The target was a UrcA family protein from Asticcacaulis.

Target sequence: MSRRLALSALLAFLTPMSAHADTAFNDAVLRYEINMKNVEVQVTGAATQAQLGQDAAACAALKEAIKSYDYALGSLDMAEKAPANPADKPRPTKEQFETARQDIRDKKAMFAPIVEESCNRAKVK

Starting minibinder sequence: MTFKEAYKKIKKKAKKADLKTYEDVKNFVEKEGKKLGVDDKDVLPLIILIMAVLLFGNDEDADEIVKIND

The predicted pose of the binder on its target:
């Protein structure tokens, strides 16, 4: 039940991404999850670029993270509007959708000043 | 000290400091970095990593970047 189970649990988590037809809701939720993960990758990548003195690349990566948050918001809208389907994963409530949107908005607000700072450093060089 | 050592020390303190805003994180990292003798060029990368740790609720990605870049 060790590392193979951890890998199996990951594969089970990815099962809805198989070649089988998914619902519009399940697809929108997957897109949301991918975009939220992209933010994490893009932000940590920006730190690497800044450490290497590549301020323009760090600025670009942080801007892409903001776009990924916007894509995630769009995915939440698609998920909420998707027609009900018996194969849907459990649907969030209206309140849970709004909480997820507010979380994204709060995180964008936290990152916006560091995007500005990073991009300003690229100009001063 | 090394960037990895500074990251680890600042991260530990930042998790306890109830930092809410970008300015909180920036001022905290600048202050703690100065105490540790962190090179000015490393301050921005540290701010980004500490923001990531606090906002994403885990430090696995940031820890890995610091390890790889060391």
């Amino acid at each position: 039940m060790s590392r193979r189970l951890a890998l199996s649990a990951l594969l089970a988590f990815l099962t809805p991404m198989s070649a089988h037809a998914d619902t519009a809701f399940n697809d929108a939720v997957l897109r949301y999850e991918i975009n939220m993960k992209n933010v994490e990758v893009q932000v940590t990548g920006a730190a690497t670029q800044a450490q290497l003195g590549q301020d323009a690349a760090a600025c670009a990566a942080l801007k892409e993270a903001i776009k990924s948050y916007d894509y995630a918001l769009g995915s939440l809208d698609m998920a909420e509007k998707a027609p009900a389907n018996p194969a849907d994963k459990p649907r969030p409530t209206k309140e849970q959708f709004e909480t997820a949107r507010q979380d994204i908005r709060d995180k964008k607000a936290m990152f916006a000043p560091i995007v500005e700072e990073s991009c300003n450093r690229a100009k001063v060089k | 000290m090394t960037f990895k050592e500074a990251y680890k020390k600042i991260k530990k303190k930042a998790k306890k400091a109830d930092l809410k805003t970008y300015e909180d994180v920036k001022n905290f990292v600048e202050k703690e970095g100065k105490k540790l003798g962190v090179d000015d060029k490393d301050v921005l990368p540290l701010i980004i990593l500490i923001m990531a740790v606090l906002l994403f609720g885990n430090d696995e990605d940031a820890d890995e970047i610091v390890k790889i870049n060391d």

Structures and outcomes alike were computed rather than measured, with each substitution's effect inferred from the predicted interface.

## Mutant 1

The mutant carrying D40K, A52I, I65V and V66A, set against the starting design, was a stronger predicted binder. Binder A52 had only grazed target V43, whereas the larger isoleucine packed against V43 and T44. Binder residue 65, now valine, moved from target T44 to A47 and T48, and binder I68 settled onto target T48 and L52. Binder residues 40 and 66 made little or no contact.

Better nonpolar packing may have outweighed the losses, which included a salt bridge from binder D61 to target K37, but no substitution could be credited alone. All four were carried forward, and this became the reference, the best design so far.

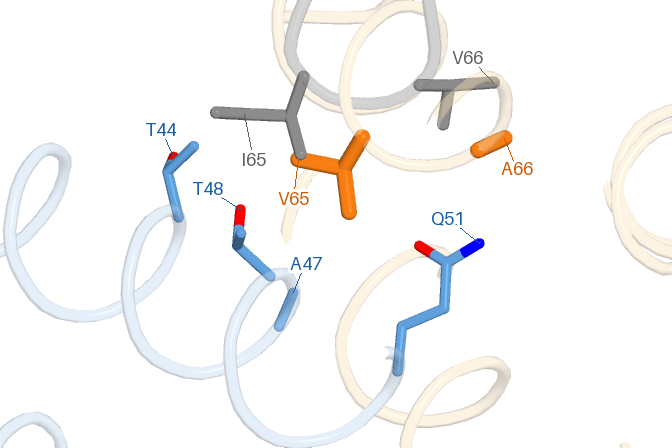
Binder I65V and V66A near target T44, A47, T48 and Q51, with old side chains gray, new ones orange and target residues blue. Throughout, dashed lines are the polar contacts of just the one model drawn; the discussion ignores those that don't recur across predictions.

## Mutant 2

After T21V, L49W and M51W, the modelled interface was plausibly far less stable. Binder W49 reached target T44 and hydrogen-bonded to Q51, while binder W51 kept the methionine's partners, target M110, F111 and I114. But binder F56 lost target V43, binder V65 lost target A47, and binder residue 21 no longer brushed target M110. The bulky tryptophans may have pushed their neighbours out of place. The reference was kept.

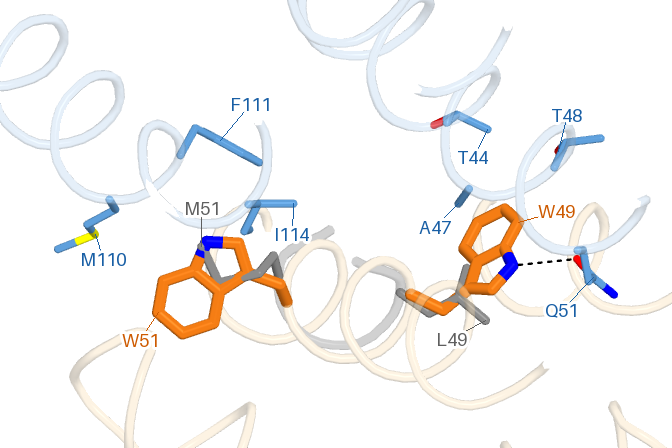
Binder M51W and L49W with target T44, A47, Q51, M110, F111 and I114.

## Mutant 3

According to the structural model, F3V, F56E and V65A left binding about the same. Binder V3 still lay against target Q51. Binder E56 gave up the ring's packing on target V43 and F111 and put a negative charge beside target E40, while binder A65 traded its packing for a backbone hydrogen bond to target Q51. New contacts from binder I47, D61 and I68 may have compensated. None of these substitutions was retained.

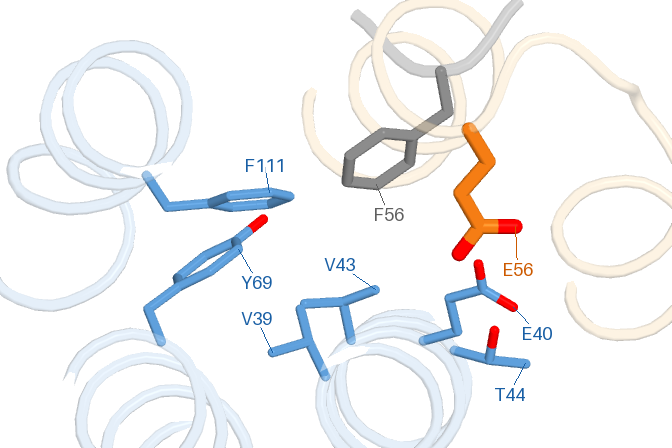
Binder F56E with target V39, E40, V43, T44, Y69 and F111.

## Mutant 4

The P45T mutant was predicted to bind better. The binder's proline had rested on target A50 and Q51, and threonine kept only Q51. Nearby, binder I47 gained target I114, while binder L49 eased away from target A47. Proline lacks the backbone hydrogen that a helix uses for bonding, so its removal may have let the binder's third helix sit more favorably. P45T joined the reference.

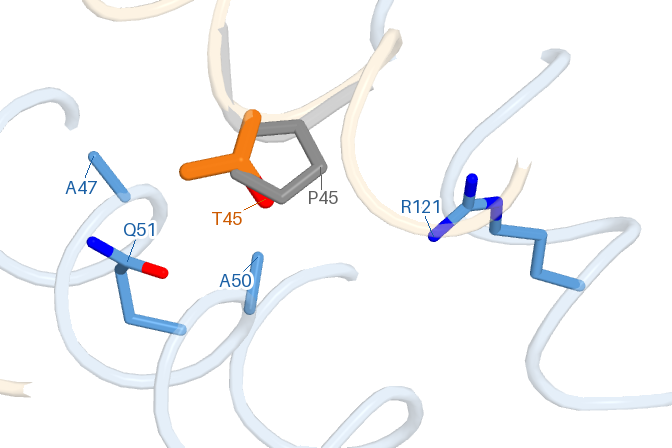
Binder P45T with target A47, A50, Q51 and R121.

## Mutant 5

Set against the reference, the T21M, I48Y and L55A mutant was a far weaker predicted binder. Binder I48 had sat against target A47 and I114. Tyrosine also reached target A46, A50 and L62 and hydrogen-bonded to S118. Binder A55 no longer packed on target K107 or M110, though it made a backbone hydrogen bond to K107, and binder residue 21 stayed marginal.

Binder F3, K41 and L44 each lost contact with a partner. The tyrosine may have wedged the surfaces apart, or the alanine may have left a gap. The mutant was dropped.

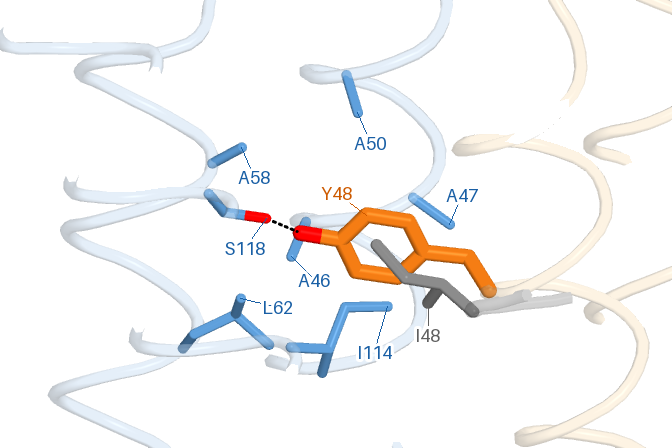
Binder I48Y with target A46, A47, A50, L62, I114 and S118.

## Mutant 6

With I68A alone, the predicted interface was plausibly less stable. From its loop, binder I68 had covered target T48, Q51 and L52, and alanine held on to none of them. New packing by binder L49 and D61 did not make up the difference, suggesting that this patch needed the reach of a large nonpolar side chain. The reference kept its isoleucine.

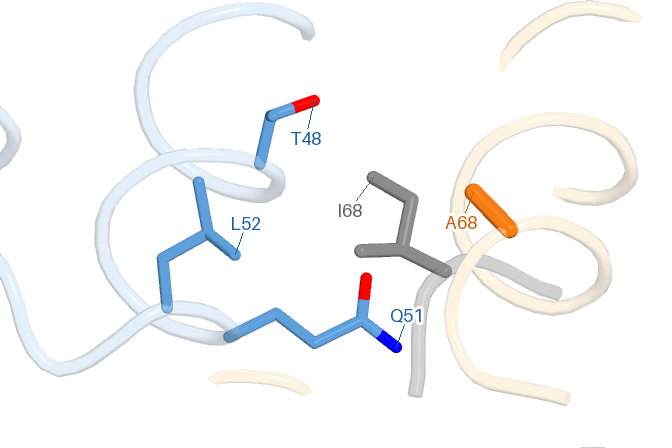
Binder I68A with target T48, Q51 and L52.

## Mutant 7

In the model, K11V, M51L and D70E increased binding. Binder residues 11 and 70 had no lasting contact with the target before or after. Binder L51 kept target M110 and F111 but lost I114, so the contacts did not explain the gain. Leucine is less flexible than methionine and may have suited this hydrophobic patch, though the other substitutions could have acted through the binder's fold. All three entered the reference.

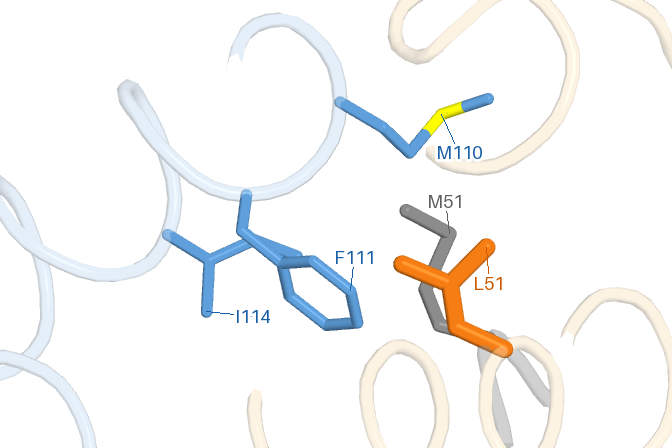
Binder M51L with target M110, F111 and I114.

## Mutant 8

For the K41W, I48M, F56R and V65S mutant, predicted binding was far worse. The binder could not be placed reliably, so there were no new contacts to interpret. In the reference, binder K41 made a backbone hydrogen bond to target R121, while binder I48, F56 and V65 together covered target E40, V43, A47, F111 and I114. Arginine and serine may have been poor partners for that largely nonpolar surface. Nothing was carried forward.

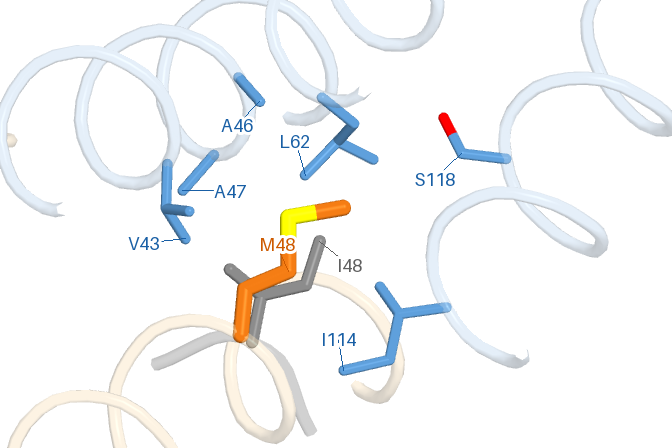
Binder I48M with target V43, A46, A47, L62, I114 and S118.

## Mutant 9

Combining L44F, L55V, V65I and I68K gave a much weaker predicted binder than the reference. Binder residues 44, 55 and 65 kept their partners and added target A50, M110 and T44, respectively. Binder K68, however, abandoned target T48 and L52 and only skimmed Q51, and binder F3 and K41 lost their contacts. The loss at binder position 68 echoed I68A and probably contributed, although it was not isolated here. The reference stood.

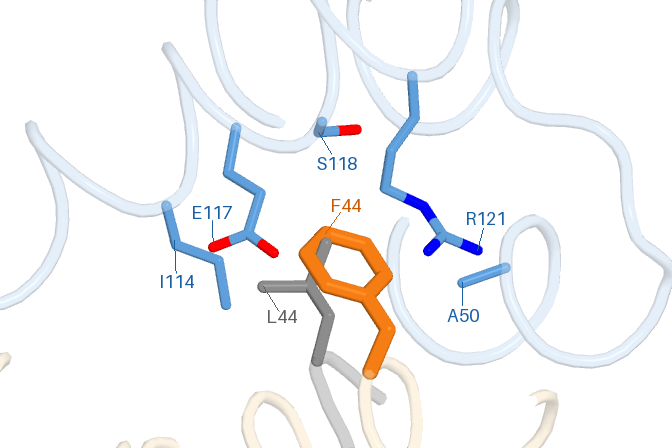
Binder L44F with target A50, I114, E117, S118 and R121.

## Mutant 10

After K41Y, the computed interface was plausibly as stable as before. Binder residue 41 kept its backbone hydrogen bond to target R121, and the ring added packing against that arginine to no evident benefit. A backbone bond needs no particular side chain, which may explain the tolerance. Lysine stayed in the reference.

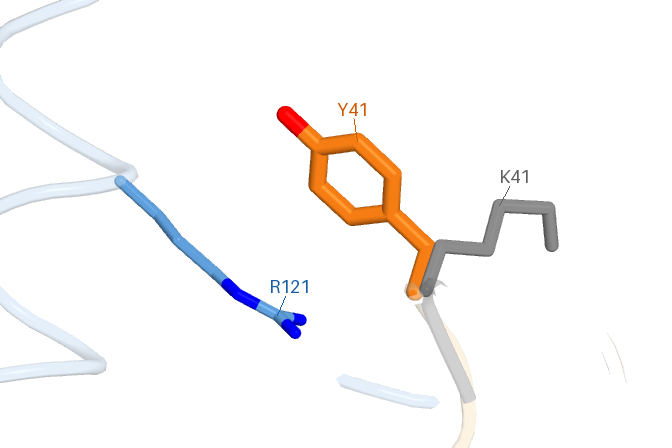
Binder K41Y with target R121.

## Mutant 11

According to the model, L44I, I47K and L55F decreased binding. Binder I44 kept the leucine's partners, and binder K47 formed a salt bridge with target E117 while still lying on I114. Binder F55 exchanged target K107 and F111 for M110, binder V65 lost its hydrogen bond to target Q51, and binder E30 came close to the similarly charged target E117. These costs may have outweighed the salt bridge, and the mutant was set aside.

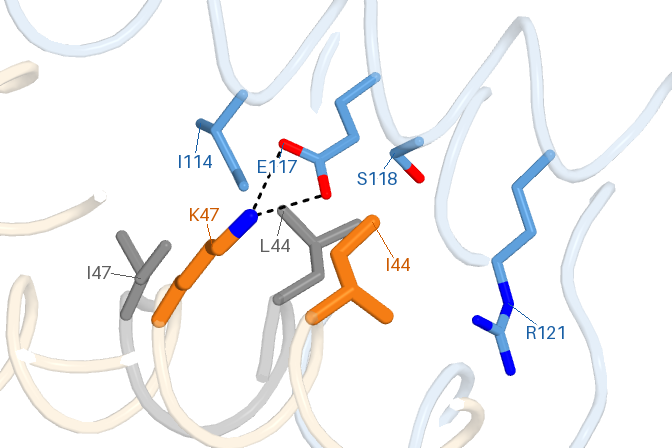
Binder L44I and I47K with target I114, E117, S118 and R121.

## Mutant 12

The F3Y, L44D and V65I mutant was predicted to bind far worse. Binder L44 had spanned target I114, E117, S118 and R121. Aspartate formed a salt bridge with target R121, but lost the remaining packing and brought its negative charge near E117. Binder Y3 and I65 still met target Q51, yet the whole binder shifted, and its I52 and L55 lost target T44 and K107, respectively. The aspartate was a plausible but unproven cause. The reference was unchanged.

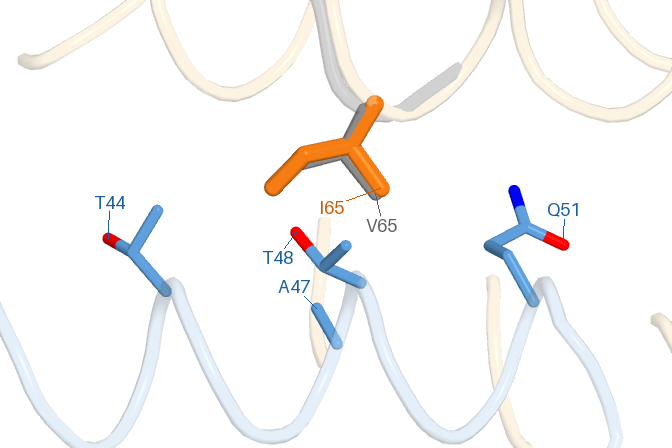
Binder V65I with target T44, A47, T48 and Q51.

## Mutant 13

Compared with the reference, the Y22F, D61E, V65L and I68K mutant was a far weaker binder in the prediction. Binder F22 preserved the packing on target M110, P113 and I114. Binder E61 reached target T44 but approached the negative E40, binder L65 lost target A47, and binder K68 again left target T48 and L52. Charge repulsion and lost packing near the binder's C-terminus may both have mattered. These substitutions were discarded.

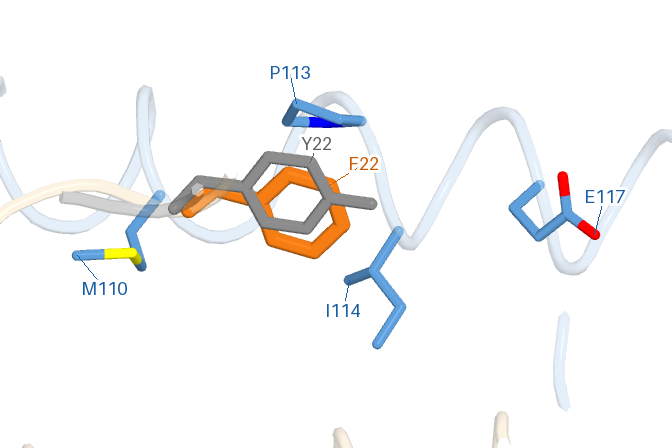
Binder Y22F with target M110, P113, I114 and E117.

## Mutant 14

T45R left the modelled interface plausibly as stable as before. Binder T45 had touched target Q51, and arginine added a hydrogen bond to it along with packing on target A50. That such different side chains performed alike suggested that the earlier gain here came from removing proline. Threonine was retained.

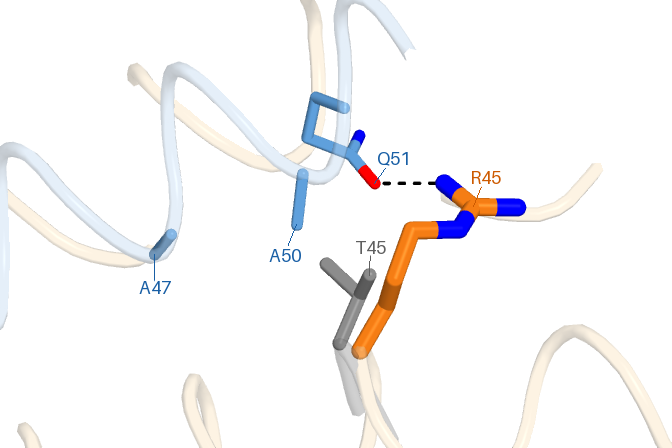
Binder T45R with target A47, A50 and Q51.

## Mutant 15

In the structural model, Y22H, L49I and N58R left binding essentially unaffected. Binder H22 kept the tyrosine's packing and added a hydrogen bond to the backbone of target M110, while binder residue 49 still only grazed target A47. Binder R58 lost the asparagine's hydrogen bond to target E40 and sat near the positive target K37. Gains and losses may have cancelled, and the reference remained.

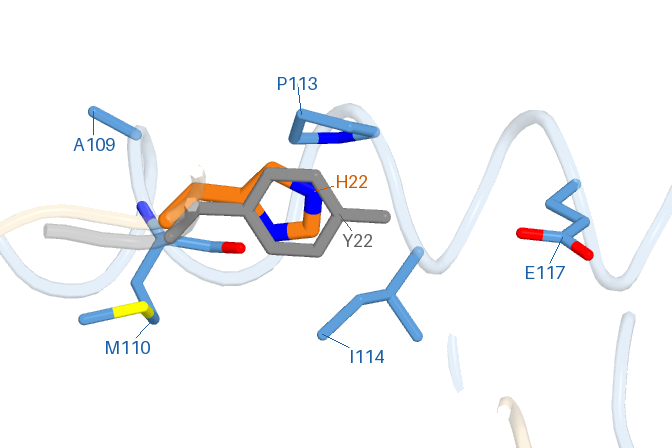
Binder Y22H with target A109, M110, P113, I114 and E117.

## Mutant 16

The K20Y mutant was predicted to bind no differently. Whether lysine or tyrosine, this binder loop residue scarcely reached target M110, so it was probably too peripheral to matter. The substitution was not kept.

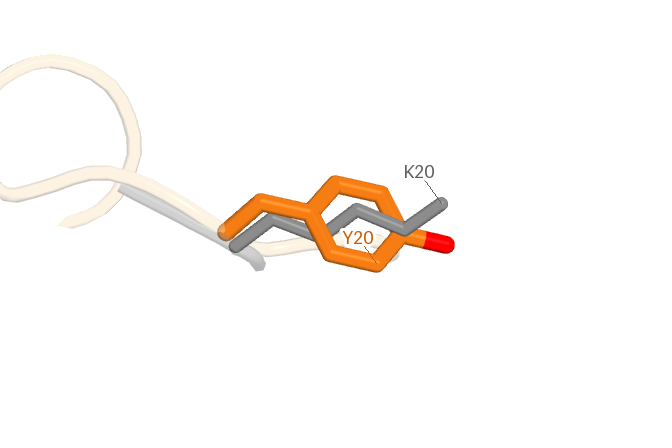
Binder K20Y, with no target residue close enough to be drawn.

## Mutant 17

Set against the reference, the K20N, F56W, A66R and N69H mutant was a much weaker predicted binder. Binder W56 kept target E40, V43 and F111 and added V39, binder R66 gained a backbone hydrogen bond to target Q51, and binder N20 stayed peripheral. Binder H69 packed on target Q51 but lost the hydrogen bond to its backbone. Binder F3 also lost target Q51, and binder D61 neared the like-charged target E40. The larger side chains may have disturbed the fit, but the contacts singled out no cause. The mutant was not adopted.

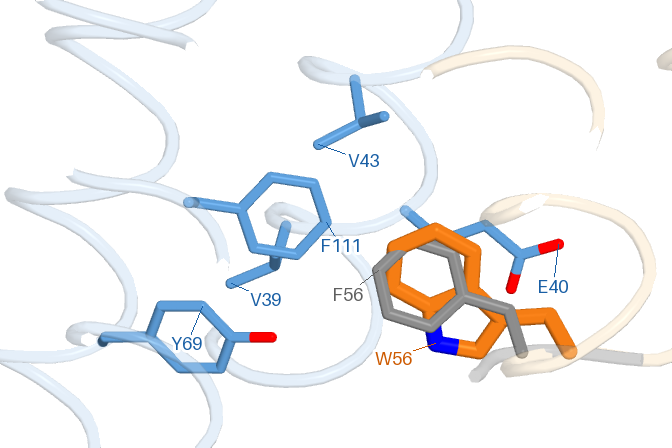
Binder F56W with target V39, E40, V43, Y69 and F111.

## The final design and what the target favored

The best design overall was mutant 7, which carried K11V, D40K, P45T, M51L, A52I, I65V, V66A and D70E. It was predicted to bind far better than the start, with a confidently modelled interface.

Final sequence: MTFKEAYKKIVKKAKKADLKTYEDVKNFVEKEGKKLGVDKKDVLTLIILILIVLLFGNDEDADEVAKINE

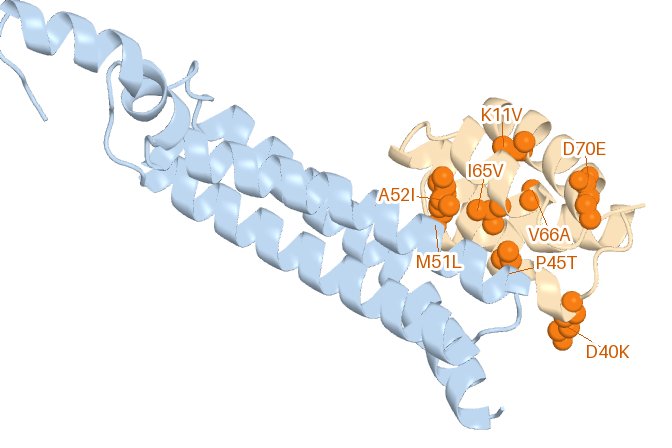
The final complex, with the target pale blue, the binder pale orange and side chains that differ from the start as orange spheres.

The predictions favored a nonpolar face on the binder's third helix. Binder L44, I47 and I48 gathered around target I114, binder L51 and L55 met target F111, and binder I52 covered target V43 and T44. Medium-sized aliphatic side chains seemed to suit this face, and every mutant that replaced binder L44, I48 or L55 fared worse, although always alongside other changes. Single substitutions gave the clearest preferences, for a large nonpolar residue such as isoleucine at binder position 68, over target T48, Q51 and L52, and for threonine or arginine rather than proline at binder position 45.

More tentatively, the predictions favored a small residue such as valine at binder position 65, and accepted tyrosine or histidine at binder position 22, against target M110, P113 and I114. Binder F56 covered target V43 and F111 but was replaceable in one combination, and tyrosine at binder position 20 or 41 made no difference. The changes to avoid, judging from combined substitutions, were charges at binder positions 44 and 68 and bulky aromatics in place of the central aliphatic residues, which often added contacts in mutants whose predicted binding nevertheless fell.